# Mutating a minibinder against a Microbacterium DUF3263 protein

The target was a DUF3263 domain-containing protein from Microbacterium.

Target sequence: MPLTDRDRAVLDFEAEWRRHAGDKEDAIRSELGLAPARYYQLLGRLLDTVEAQRHDPMLVKRLRRLRDEGDRSAG

Starting binder sequence: SMTPEEREASQAYVPWKLYEALSAVKKARTEERARRIVREVNEFLREQYKGEPEHAAKLEALYEKAASGEITPEQFIRQVYKAVIEFNAAND

All structures and changes in binding described here were computed predictions, not measurements.

## 1. Tyr81→Arg

If tested, Tyr81→Arg was expected to come out far behind the starting design. In the binder's fourth helix, Tyr81 had lain against target Gly70, Asp71, Ser73 and Ala74 and hydrogen-bonded to Asp71. The mutant could not be placed reliably on the target. Arginine might seem a natural partner for aspartate, but the ring's fit over these small residues probably mattered more. The starting sequence remained the working design.

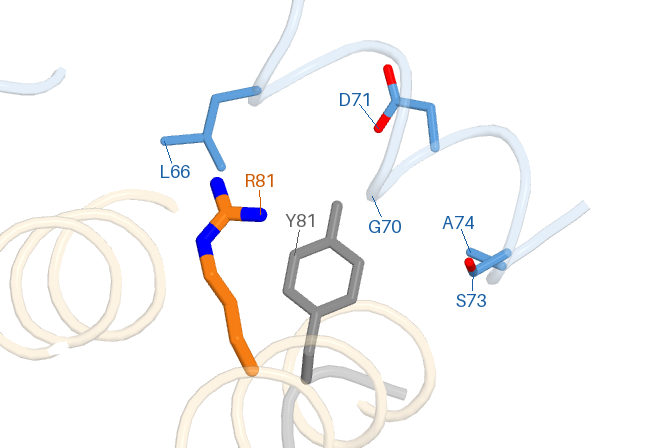
Tyr81→Arg near target Gly70, Asp71, Ser73 and Ala74, with the old side chain gray, the new one orange and target residues blue. The close-ups each come from a single predicted structure, whose polar contacts are dashed; the text goes by what most predictions agree on, which may be fewer bonds.

## 2. Glu5→Asp

The Glu5→Asp mutant far outperformed the working design in predicted binding. Early in the binder's first helix, Glu5 had formed a salt bridge with target Arg38 and a backbone hydrogen bond with target Gln41. Aspartate kept both, adding a salt bridge to target Arg45 and further hydrogen bonding to Gln41. Being one carbon shorter, it apparently held the same charge in a better place. This mutant became the working design.

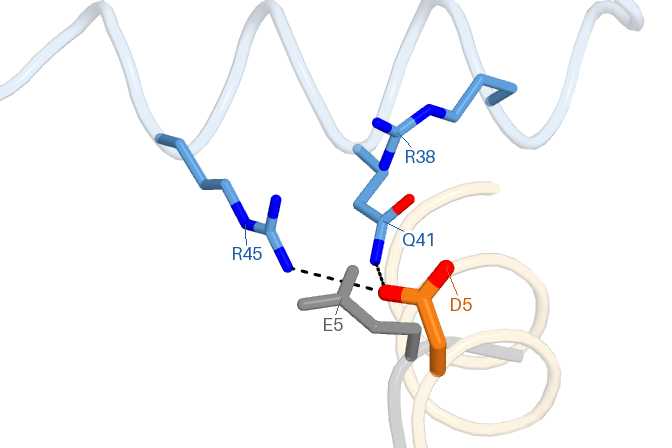
Glu5→Asp with target Arg38, Gln41 and Arg45.

## 3. Tyr13→Ile

Given Tyr13→Ile, the model expected greatly diminished binding. This first-helix tyrosine had rested against target Glu25, Pro36, Ala37 and Tyr40, with a hydrogen bond to Glu25. No dependable bound arrangement emerged with isoleucine, which lacks both ring and hydroxyl, suggesting that hydrophobicity alone was insufficient. The binder kept Tyr13.

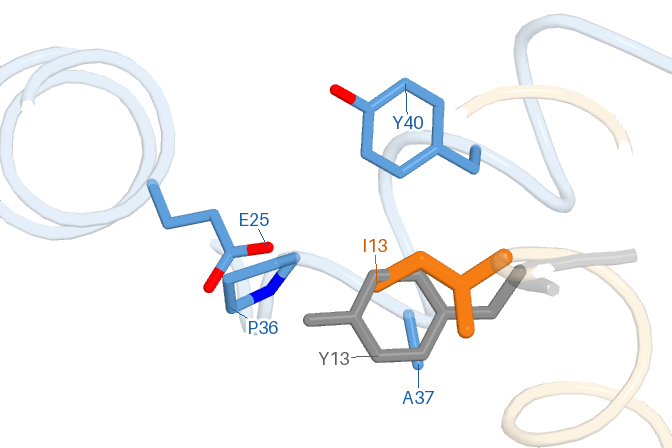
Tyr13→Ile with target Glu25, Pro36, Ala37 and Tyr40.

## 4. Glu20→Arg

As I read the prediction, Glu20→Arg was a large loss for binding. In the first helix, Glu20 had made a salt bridge with target Lys24 and both touched and hydrogen-bonded to target Tyr40, though it sat near the like charge of target Glu14. Arginine paired with Glu14 but came close to the target's positive Lys24 and Arg62, probably trading one repulsion for others.

Elsewhere, binder Tyr13 lost its hydrogen bond to target Glu25, binder Trp16 its contact with target Gly44, and binder Arg78 its hydrogen bond to the backbone of target Glu69. The mutation was dropped.

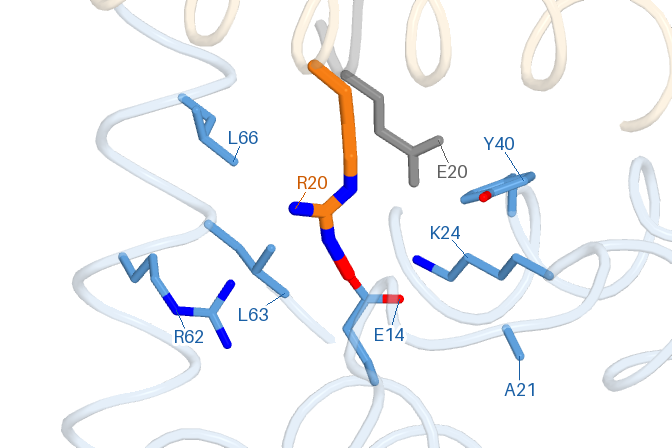
Glu20→Arg with target residues including Glu14, Lys24, Tyr40 and Arg62.

## 5. Lys26→His

Consider Lys26→His, which left predicted binding about where it was. Lys26, late in the first helix, had formed a salt bridge with target Glu69, whereas histidine found no lasting partner. That bridge seemed dispensable, perhaps because binder Arg78 also paired with Glu69. The working design kept lysine.

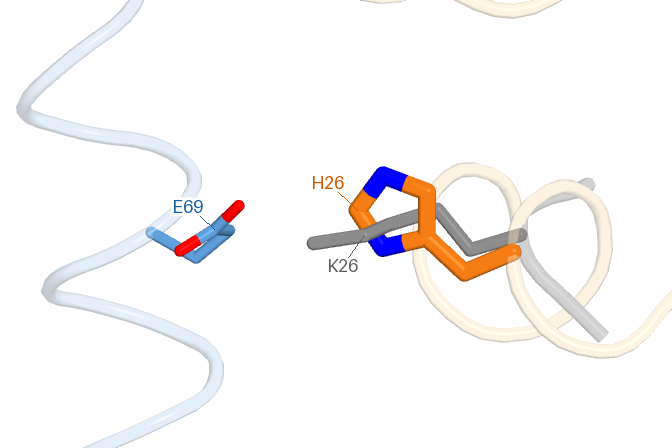
Lys26→His with target Glu69.

## 6. Lys82→Leu

Put to a test, Lys82→Leu was predicted to fall behind the working design. In the fourth helix, Lys82 had leaned on target Ala74. Leucine touched both Ala74 and target Ser73, but binder Tyr81 and Ile85 lost their contacts with Ala74. The branched side chain may have gained its foothold at its neighbours' expense, and it was not kept.

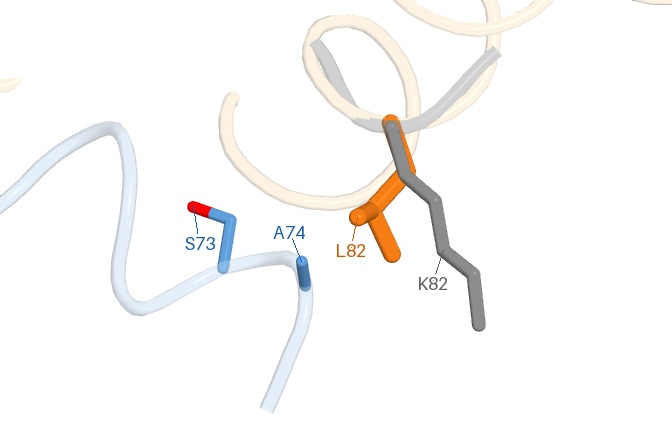
Lys82→Leu with target Ser73 and Ala74.

## 7. Tyr19→Gln

The Tyr19→Gln mutant's modelled binding fell far short of the working design's. From the first helix, Tyr19 had covered target Leu66, Arg67 and Gly70 and hydrogen-bonded to target Asp71. With glutamine, the binder's placement became uncertain. An amide can form hydrogen bonds, but it presumably could not replace the ring's broad surface. Tyr19 stayed.

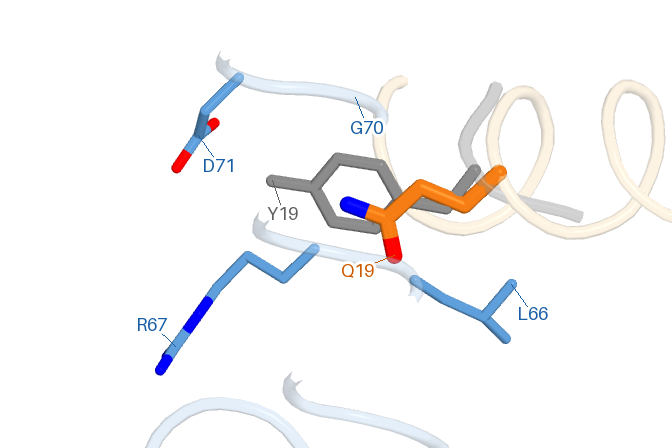
Tyr19→Gln with target Leu66, Arg67, Gly70 and Asp71.

## 8. Tyr13→Gln

With Tyr13→Gln, the model anticipated much weaker binding. It found no convincing complex once the tyrosine lying against target Glu25, Pro36, Ala37 and Tyr40 was gone. Since neither a hydrophobic nor a polar replacement had served, this position probably needed the aromatic ring, perhaps with its hydroxyl. Tyrosine was again retained.

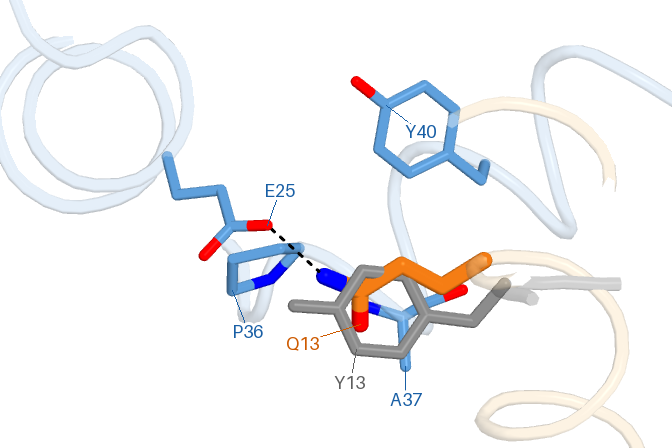
Tyr13→Gln with target Glu25, Pro36, Ala37 and Tyr40.

## 9. Glu20→Tyr

The way I saw it, Glu20→Tyr was a gain for predicted binding. The binder gave up its salt bridge to target Lys24 and its hydrogen bond to target Tyr40. In exchange, tyrosine hydrogen-bonded to target Glu14 and nestled against target His20, Tyr40 and Leu66. A neutral ring plausibly suited this patch of mixed charges, where glutamate and arginine had each met repulsion. The mutation joined Asp5 in the working design.

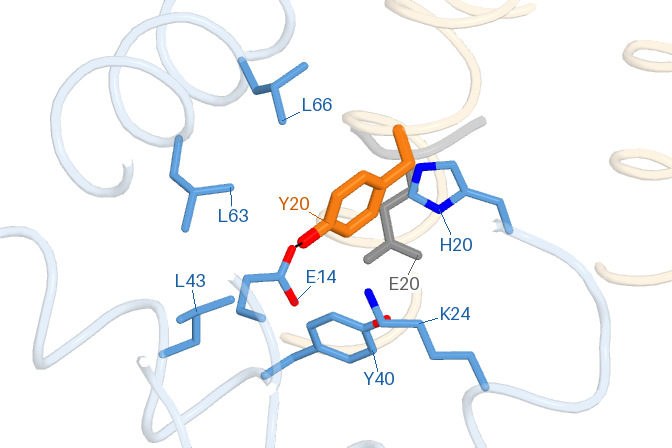
Glu20→Tyr with target residues including Glu14, His20, Lys24, Tyr40 and Leu66.

## 10. Ser23→Ala

Take Ser23→Ala, which made little difference to computed binding. Serine and alanine alike only grazed target Leu66 from the first helix, so the hydroxyl appeared to contribute little. The binder kept Ser23.

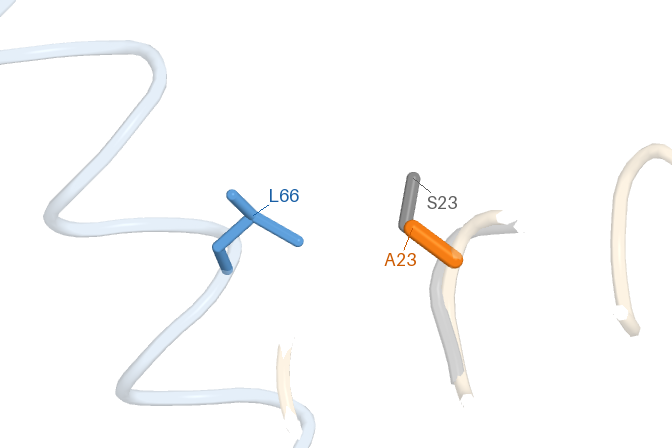
Ser23→Ala with target Leu66.

## 11. Lys17→Tyr

If tested, Lys17→Tyr was expected to trail the working design. In the first helix, Lys17 had formed a salt bridge with target Glu25, while tyrosine made no persistent contact. Binder Ala12 gained contact with target Tyr40, but binder Tyr20 lost its own, and binder Trp16 parted from target Leu43. The missing charge pair, the shifted packing or both could have been responsible. Lysine stayed.

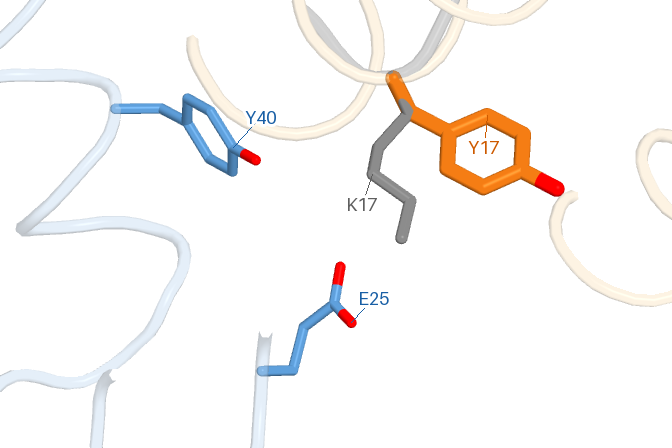
Lys17→Tyr with target Glu25 and Tyr40.

## 12. Tyr20→Asp

The Tyr20→Asp mutant greatly underperformed the working design in predicted binding. Tyrosine had engaged target Glu14, His20, Tyr40 and Leu66, whereas aspartate yielded no trustworthy complex. It probably restored negative charge near Glu14 while offering neither glutamate's reach nor tyrosine's packing surface. The binder kept Tyr20.

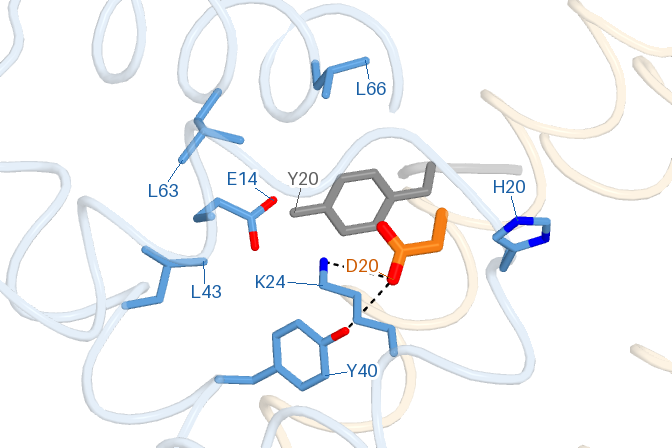
Tyr20→Asp with target residues including Glu14, His20, Tyr40 and Leu66.

## 13. Arg33→Glu

Given Arg33→Glu, the model expected essentially unaltered binding. Neither side chain at this second-helix position stayed in touch with the target, which likely explained why even a charge reversal was tolerated. The mutation was not carried forward.

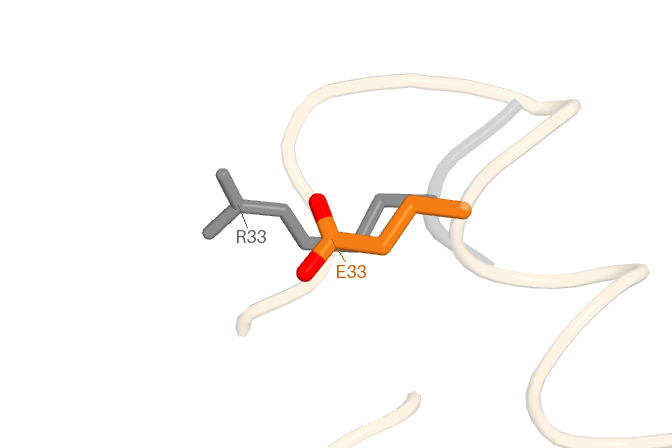
Arg33→Glu, with no target residue close enough to be drawn.

## 14. Pro15→Lys

On my reading, Pro15→Lys was a gain for modelled binding. Neither residue held a contact with the target, but the interface shifted. Binder Ala12 met target Tyr40, and binder Tyr20 added packing against target Glu14 and a hydrogen bond to target Arg62. Meanwhile, binder Asp5 lost its salt bridge to target Arg38, and binder Trp16 lost contact with target Leu43 and Gly44.

These mixed changes did not clearly explain the gain. Proline lacks the backbone amide hydrogen used in helical hydrogen bonding, so replacing it may have let the first helix settle more favorably. Lys15 entered the working design.

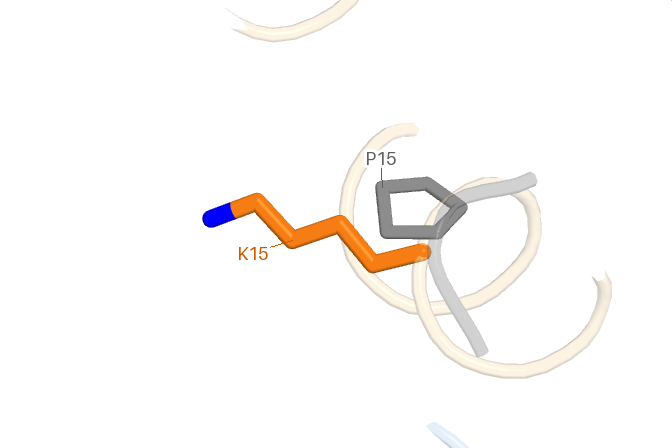
Pro15→Lys, with no target residue near enough to appear.

## 15. Ile37→Val

Consider Ile37→Val, which left predicted binding roughly unchanged. Neither residue engaged the target consistently from the second helix, and the binder apparently accommodated the smaller side chain. Ile37 was retained.

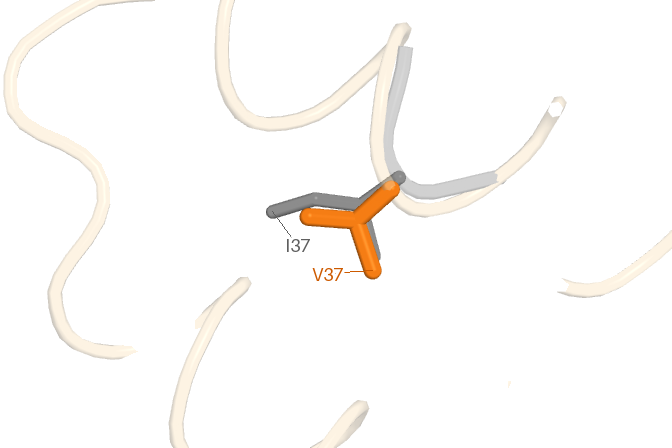
Ile37→Val, with no target residue within drawing distance.

## 16. Glu8→His

In a test, Glu8→His was expected to come out about level with the working design. In the first helix, Glu8 had touched and hydrogen-bonded to target Gln41 and formed a salt bridge with target Arg45. Histidine merely brushed Gln41. Binder Asp5 also lost its backbone hydrogen bond to Gln41 and binder Ala12 its contact with target Tyr40, while binder Tyr19 gained packing against target Asp71. Glu8 may have been dispensable because Asp5 also served Gln41 and Arg45. The mutation was not adopted.

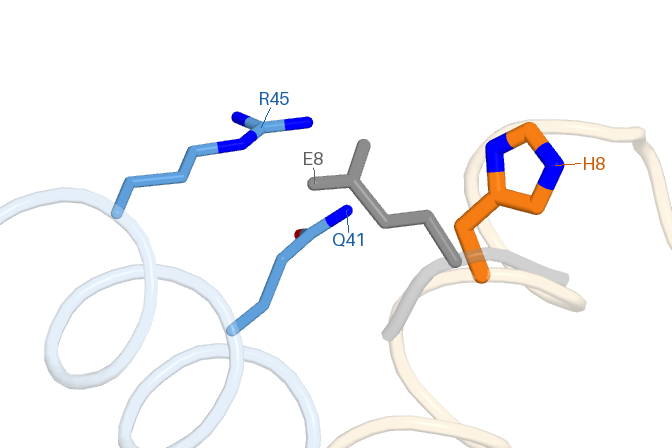
Glu8→His with target Gln41 and Arg45.

## What this target wants from a binder

The best design carried Glu5→Asp + Pro15→Lys + Glu20→Tyr and was predicted to bind far better than the start, with a confidently modelled interface.

Final binder sequence: SMTPDEREASQAYVKWKLYYALSAVKKARTEERARRIVREVNEFLREQYKGEPEHAAKLEALYEKAASGEITPEQFIRQVYKAVIEFNAAND

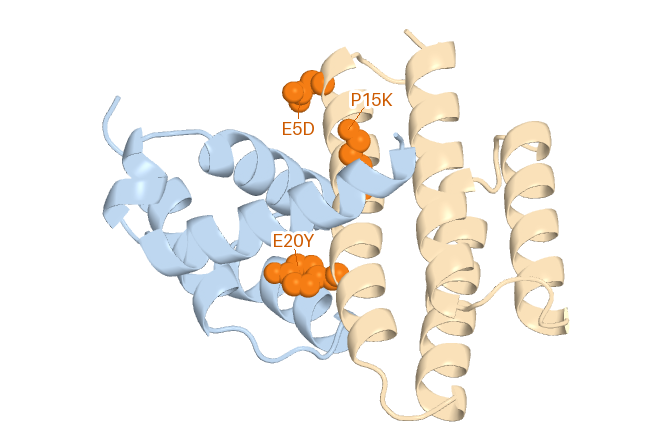
The whole final complex, with the target pale blue, the binder pale orange and the side chains that differ from the start as orange spheres.

The predictions favored an aromatic face on the binder's first and fourth helices, with tyrosines at 13, 19, 20 and 81. Each combined packing with a hydrogen bond to an acidic target residue: Tyr13 to Glu25, Tyr20 to Glu14, and Tyr19 and Tyr81 to Asp71. Binder Ala9, Ala12, Trp16, Leu22, Arg78 and Ile85 also met the target, but were never mutated.

Around that face, the predictions preferred a short acid at binder position 5, near target Gln41 and Arg45, and lysine at 17, opposite target Glu25. They also favored lysine over proline at 15 and over leucine at 82. The substitutions tried at 8, 23, 26, 33 and 37 mattered little, even where a salt bridge disappeared.

Above all, the predictions argued against replacing the interface tyrosines with non-aromatic side chains, and against placing a charge at binder position 20, where the target presented both positive and negative neighbours.